User: The target is a tetratricopeptide repeat domain-containing protein from Candidatus Nitrosotalea okcheonensis.

Target sequence: MRLEQEFIKLNENTVELLSNKGSILAEKYGKISEALVCYNNALEINPDYVNALIGKGSCLATFGETKTAILFYNEALKIDPRNVDALIGKG

Starting minibinder: SSVSRRLERLFAELIRAQREFLESGRRDTLDVLERKLARADVAVERISAAAGDDAAERRAIREFRSRLRIMKVAARALRRLAESDQ

Here is the predicted structure of the unmutated complex.
Amino acid sequence: MRLEQEFIKLNENTVELLSNKGSILAEKYGKISEALVCYNNALEINPDYVNALIGKGSCLATFGETKTAILFYNEALKIDPRNVDALIGKG
Amino acid sequence: SSVSRRLERLFAELIRAQREFLESGRRDTLDVLERKLARADVAVERISAAAGDDAAERRAIREFRSRLRIMKVAARALRRLAESDQ
Repeated sequence: MRLEQEFIKLNENTVELLSNKGSILAEKYGKISEALVCYNNALEINPDYVNALIGKGSCLATFGETKTAILFYNEALKIDPRNVDALIGKG
Repeated sequence: SSVSRRLERLFAELIRAQREFLESGRRDTLDVLERKLARADVAVERISAAAGDDAAERRAIREFRSRLRIMKVAARALRRLAESDQ
């Protein structure tokens, strides 16, 4: 019971760290494949993490995988329907 | 049951090790987490091999393996972050 709550909290912390690193790798360093690994690891821990869904969509769009990118933007919009980054990504 | 208690002790130990790394950021605390995950891998397989057909015990083992898999993903990812921060 308390252990499960702490497990969830630690997972949320890890997911946030991974997603933030992915964003830095993609946006600052142009390391799109490494960013995608960070987002995939985040989504394995929490499949509904909006920033990682959007980040993965952005990486896939950069690779020209536009139809697949839209699927991830749509998943993000299911959770946060007014997310500006996901709406722009579908654009 | 003794299976459930052993699995809960392993889980508590892993949670403390992960928390220690997330709070400290130190390489030695990540080394400890990784060693404890490896020991937990071995321990759960031994517990599973010795366990009978009890549905509650089998369910506890499946749940522990699921948590362990997630923690191993997290630990590998955290190692990669630590190495890239130089």

Advisor: Every structure and every effect on binding described here is computed rather than measured.

User: Suppose the binder carries Ala77→Gly. Would it bind more poorly?

Advisor: No, it is predicted to bind about as well. Ala77, on helix 3, rests against target Leu18 and Asn41, which glycine only grazes. The methyl group apparently adds little, and the starting design remains the current lead.

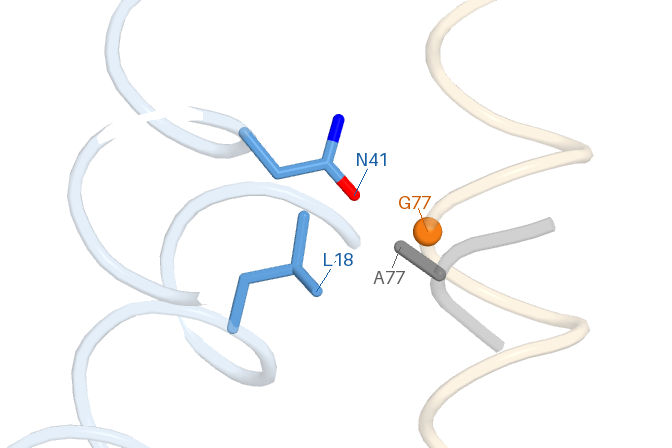
Ala77→Gly beside target Leu18 and Asn41, with the old side chain gray, the new residue orange and target residues blue. Dashes in these pictures mark polar contacts in a single prediction; only those that persist from model to model count as bonds in the text.

User: Is the Leu22→Met variant likely to gain or lose affinity?

Advisor: Likely neither; predicted affinity holds. This helix 1 side chain trades target Leu10 for Asn13, perhaps an even exchange. The change is not kept.

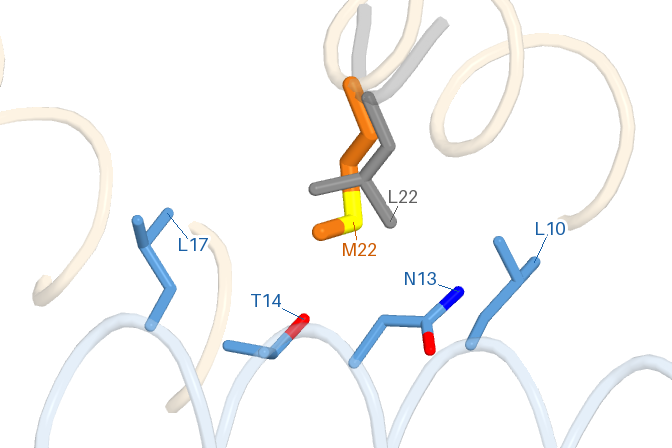
Leu22→Met with target Leu10, Asn13, Thr14 and Leu17.

User: Does Arg80→Phe help or hurt?

Advisor: It helps predicted binding. Arg80, on helix 3, hardly reaches target Val37, whereas phenylalanine settles against target Cys38. A nonpolar ring probably suits this hydrophobic patch better than a charge does. This variant becomes the current lead.

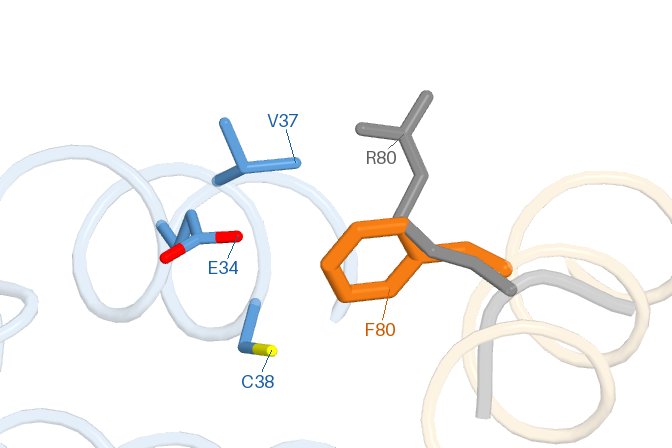
Arg80→Phe with target Glu34, Val37 and Cys38.

User: Suppose Arg69→Lys, Met71→Tyr and Arg76→Trp are present. Would binding be poorer?

Advisor: Yes, it is predicted to be far poorer. On helix 3, Lys69 keeps a salt bridge to target Glu44, but Trp76 forfeits another, and position 71 shifts from target Phe7 to Leu10. Binder Ala74 and Phe80 gain contacts, while Ala12 loses target Leu3 and Ile15 loses target Phe7 and Leu10. Helix 1 seems to loosen, though no single change can be blamed.

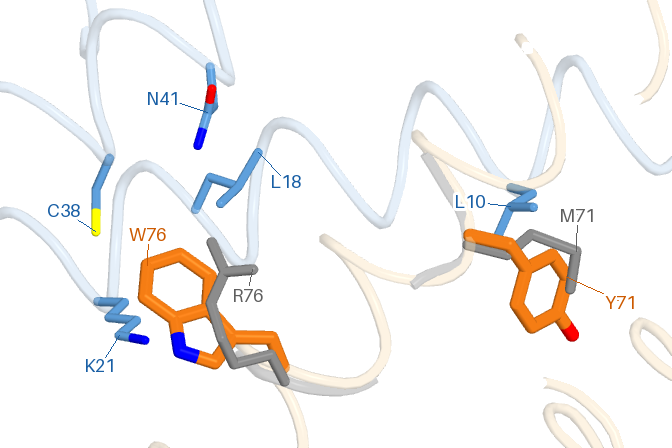
Arg76→Trp and Met71→Tyr with target Leu10, Leu18, Lys21 and Asn41, the old binder laid onto the new pose.

User: Is Arg67→Phe likely to gain or lose affinity?

Advisor: It is expected to lose affinity. Both side chains lie against target Phe7 from helix 3, but only arginine forms a salt bridge with target Glu4. A positive charge may be preferable beside this acidic residue, and Arg67 stays.

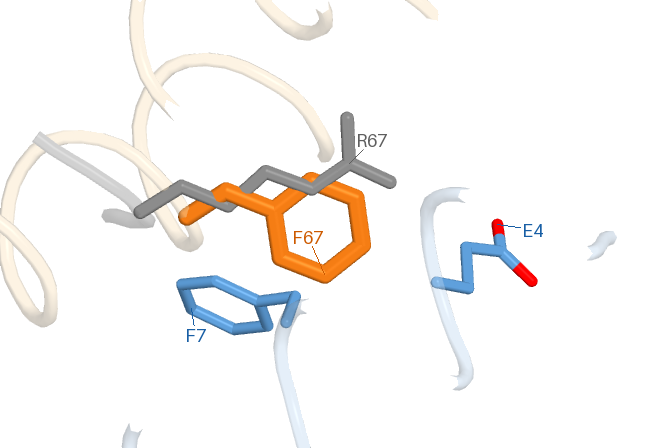
Arg67→Phe with target Glu4 and Phe7.

User: Do Arg69→Phe, Phe80→Leu and Ser84→Arg together help or hurt?

Advisor: They hurt predicted binding badly. Along helix 3, position 69 loses its salt bridge to target Glu44, and Leu80 gives up target Cys38, only brushing Asn41. Arg84 reaches target Glu34, apparently without making up for those losses.

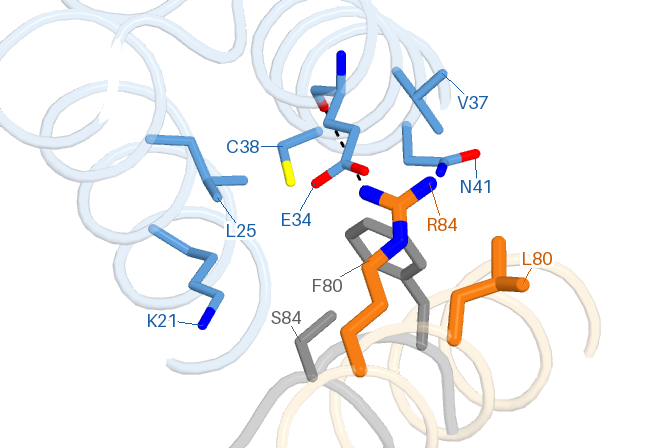
Phe80→Leu and Ser84→Arg with target Lys21, Glu34, Cys38 and Asn41.

User: With Ala12→Gly, Gln18→Asp, Ala55→Pro and Phe80→Ser, would this be a poorer binder?

Advisor: Yes, a poorer one by prediction. Gly12 scarcely meets target Leu3, Ser80 loses target Cys38, and binder Leu81 loses target Leu17. Asp18 retains target Leu10, binder Ala74 gains target Ile45, and position 55 has no steady contact either way. Reduced nonpolar contact is a plausible cause, but the changes cannot be separated.

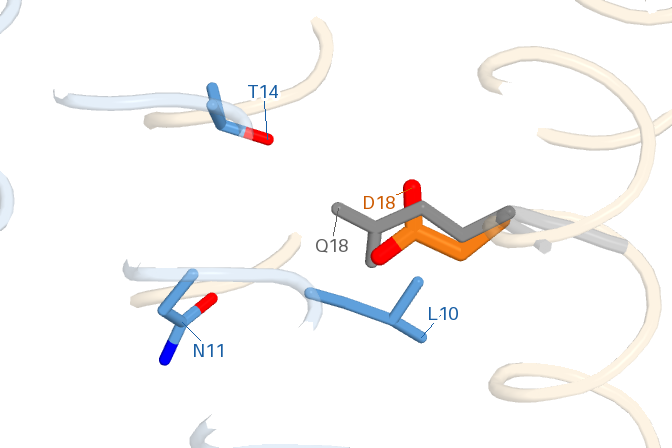
Gln18→Asp with target Leu10, Asn11 and Thr14.

User: Assess whether Phe11→Leu, Arg39→Glu, Met71→Ser and Ala77→Gly together gain or lose affinity.

Advisor: They are predicted to gain affinity. Leu11, on helix 1, keeps target Phe7 but releases Leu3. Ser71 and Gly77 only skim the target, and position 39, on helix 2, stays off the interface. Binder Arg19 loosens from target Glu6 and Leu10, but binder Glu8 and Ile15 now meet target Leu3, and Gln18 gains a hydrogen bond to target Asn11. Smaller side chains may let the helices seat differently. All four changes enter the current lead and share the credit.

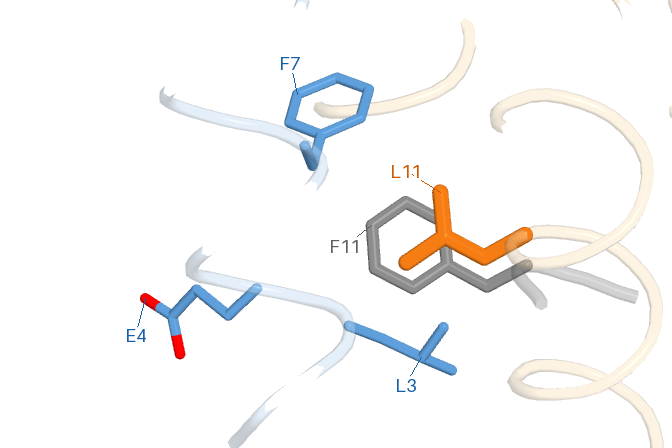
Phe11→Leu with target Leu3, Glu4 and Phe7.

User: Does Leu78→Asn help or hurt?

Advisor: It hurts modelled binding greatly. Leu78, on helix 3, sits against target Thr14, and asparagine hydrogen-bonds to it instead. Binder Ala74 also reaches that threonine, but Gln18 loses its bond to it, Ile15 loses target Leu10, and Ile70 loses target Phe7. The small polar side chain seems to unsettle the wider interface despite its new bond.

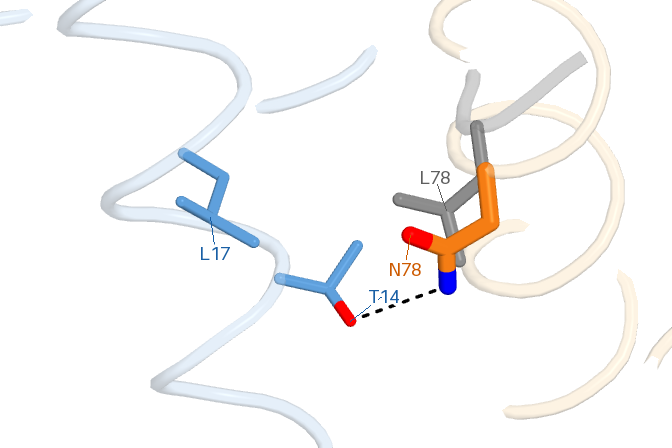
Leu78→Asn with target Thr14 and Leu17.

User: Suppose Glu8→Asp, Ile15→Phe, Arg69→His and Phe80→His are present. Would binding be poorer?

Advisor: Yes, far poorer in the prediction. Positions 8 and 15 keep their partners, yet their helix 1 neighbours suffer: Leu11 loses target Phe7, and Gln18 and Leu22 lose target Leu10. His69 drops a faint contact with target Glu44. Where Phe80 covers target Glu34, Val37 and Cys38, histidine holds only Val37. The cost may come from several places.

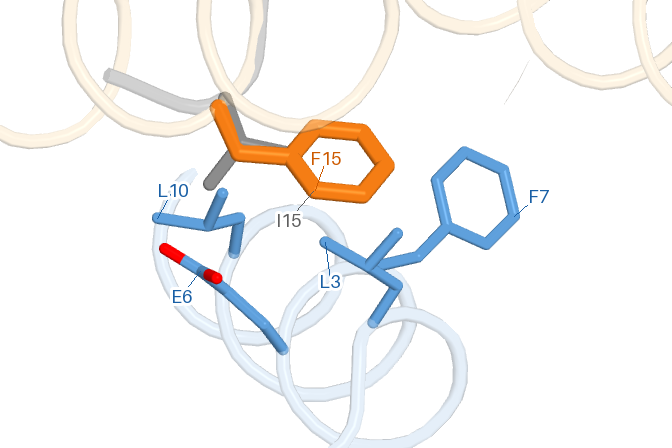
Ile15→Phe with target Leu3, Glu6, Phe7 and Leu10.

User: Is a variant with Leu11→Trp, Gly77→Asn, Phe80→Leu and Ser84→Glu likely to gain or lose affinity?

Advisor: It is expected to lose a great deal. In the current lead, Leu11 meets target Phe7 and Phe80 covers the patch around target Val37. The variant cannot be placed reliably on the target, so contacts cannot explain the loss.

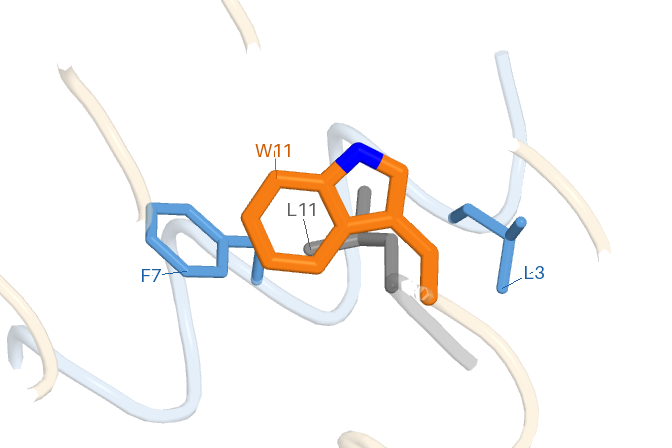
Leu11→Trp with target Leu3 and Phe7, the variant laid onto the earlier design's pose.

User: Do Leu11→Arg, Leu22→Ala, Gly77→Trp and Asp85→Ser help or hurt?

Advisor: They hurt predicted binding severely. They replace residues touching target Phe7 and Leu10, remove the charge paired with target Lys21, and add bulk near target Leu18 and Asn41. Any of these could matter, but the modelled arrangement is too uncertain to say.

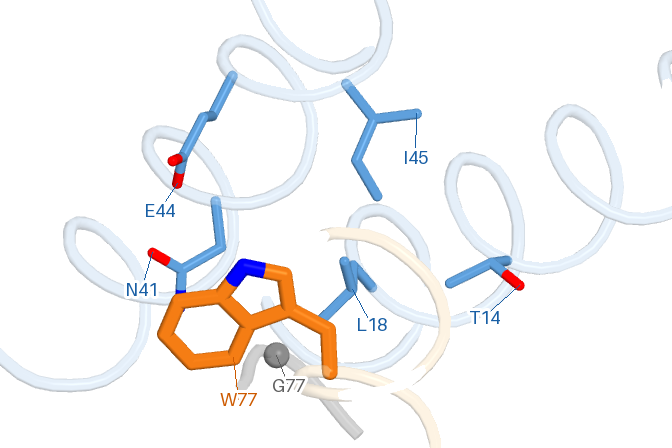
Gly77→Trp with target Thr14, Leu18, Asn41, Glu44 and Ile45.

User: Suppose Arg67→Phe is made in the current lead as it now stands. Would binding be poorer?

Advisor: Yes, it is computed to be far poorer. Here Arg67 leans on target Phe7 without a steady salt bridge, while phenylalanine touches both target Phe7 and Glu4. These contacts do not explain the drop, so arginine's value probably goes beyond one salt bridge.

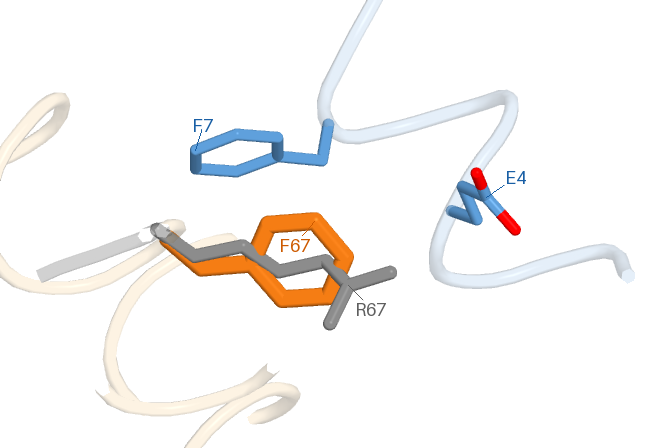
Arg67→Phe beside target Glu4 and Phe7.

User: Assess whether Arg19→His, Arg67→Trp, Arg69→Glu and Ile70→Leu together gain or lose affinity.

Advisor: A large loss is predicted. His19 meets target Leu10, Trp67 adds target Glu4, and Trp67, Leu70 and Ser71 all touch target Phe7, so contacts offer little explanation. Glu69 has no steady partner. Removing three arginines near target Glu4, Glu6 and Glu44 may weaken electrostatic attraction.

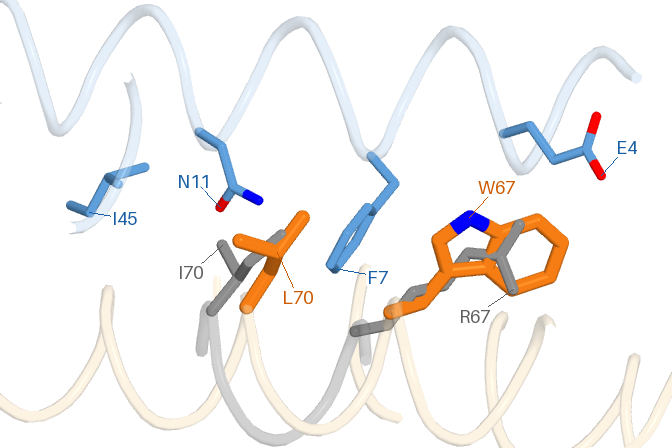
Ile70→Leu and Arg67→Trp with target Glu4, Phe7, Asn11 and Ile45.

User: Does Phe80→Tyr help or hurt?

Advisor: Neither, by prediction. Tyrosine keeps target Val37 and Cys38 while losing Glu34, suggesting that the ring on the nonpolar patch is what matters. The current lead keeps Phe80.

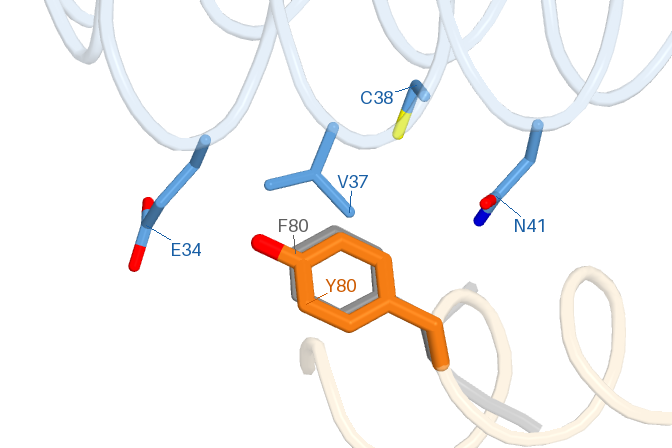
Phe80→Tyr with target Glu34, Val37, Cys38 and Asn41.

User: Suppose Gln18→Phe is present. Would this be a poorer binder?

Advisor: Yes, a far poorer one is predicted. Gln18, on helix 1, lies against target Leu10 and hydrogen-bonds to target Asn11 and Thr14. Phenylalanine cannot make those bonds and only grazes Leu10. Binder Glu8 also loses target Leu3, and Ile70 loses target Phe7. This polar spot appears to favor an amide.

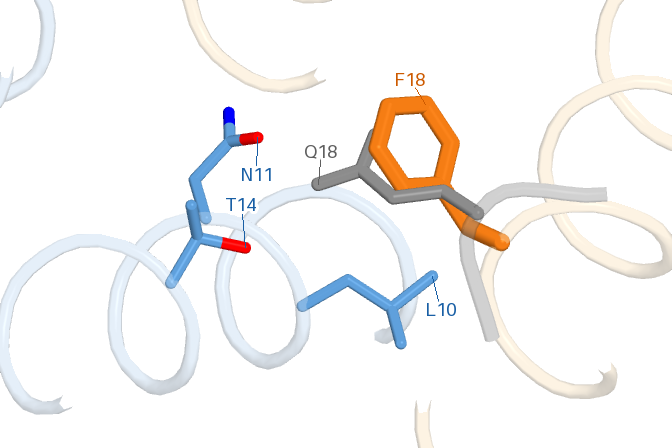
Gln18→Phe with target Leu10, Asn11 and Thr14.

User: Is a variant with Glu20→Ala, Leu33→Phe and Leu81→Val likely to gain or lose affinity?

Advisor: It is expected to gain affinity. Val81, on helix 3, keeps target Leu17 and Lys21 but releases Leu18, and binder Leu78 now reaches target Leu17 too. Positions 20 and 33, on helices 1 and 2, have no steady target contact, though they might act through the binder's fold or charge. No change is isolated, and all three join the current lead.

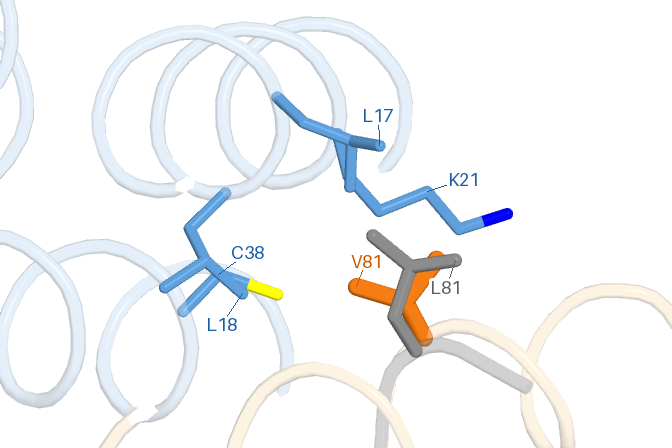
Leu81→Val with target Leu17, Leu18, Lys21 and Cys38.

User: Do Ile15→Leu, Val73→Leu, Leu78→Tyr and Asp85→Asn help or hurt?

Advisor: Neither; predicted binding is about the same. Leu15 adds target Leu3 and Glu6, and Leu73 keeps target Glu44 and Ile45. Tyr78 loses target Leu17 but both rests on and hydrogen-bonds to target Thr14. Asn85 replaces the salt bridge to target Lys21 with a hydrogen bond. Elsewhere, binder Ile70 gains target Asn11, Leu11 loses target Phe7, and Arg67 loses its bridge to target Glu4. Gains and losses may cancel, and the changes are not kept.

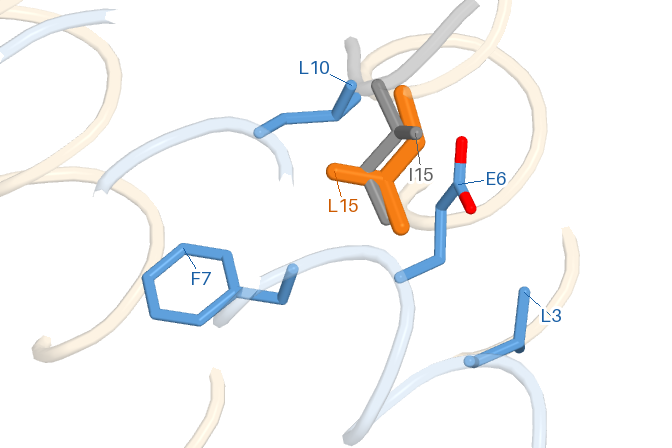
Ile15→Leu with target Leu3, Glu6, Phe7 and Leu10.

User: Which design is best overall, and what does this target want from a binder?

Advisor: The best carries Phe11→Leu, Glu20→Ala, Leu33→Phe, Arg39→Glu, Met71→Ser, Ala77→Gly, Arg80→Phe and Leu81→Val. It is predicted to bind far better than the start, with a confidently modelled interface.

Final sequence: SSVSRRLERLLAELIRAQRAFLESGRRDTLDVFERKLAEADVAVERISAAAGDDAAERRAIREFRSRLRISKVAARGLRFVAESDQ

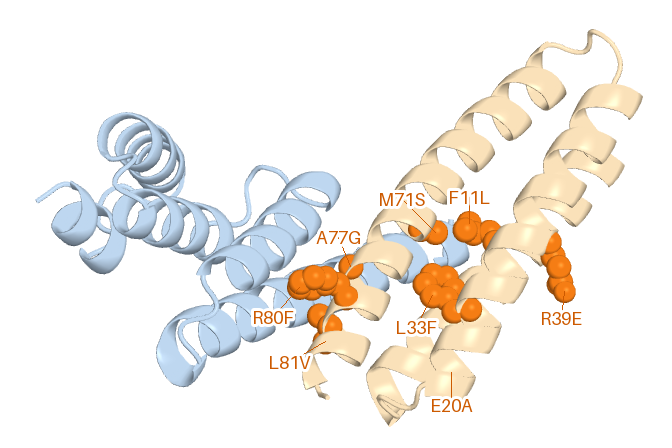
The whole final complex, with the target pale blue, the binder pale orange and side chains that differ from the start as orange spheres.

The predictions favor a largely nonpolar face on helices 1 and 3. Binder Leu11, Ala12, Ile15, Leu22 and Ile70 cover target Leu3, Phe7 and Leu10, while binder Val73 meets target Ile45, and Leu78 and Val81 meet target Leu17. Binder position 80 favors phenylalanine or tyrosine against target Val37 and Cys38; Arg80→Phe is the only gain traced to a single change.

They also favor specific polar partners: binder Gln18 for target Asn11 and Thr14, Arg67 for target Glu4, Arg76 for target Glu44, and Asp85 for target Lys21, though the last two are never changed alone. Small residues are tolerated at binder positions 71 and 77.

The clearest things to avoid are phenylalanine at binder position 18 or 67 and asparagine at 78. Less certainly, since the evidence comes from combined changes, the predictions disfavor bulk at 71 or 77, leucine, serine or histidine at 80, and removing positive charge near the target's glutamates.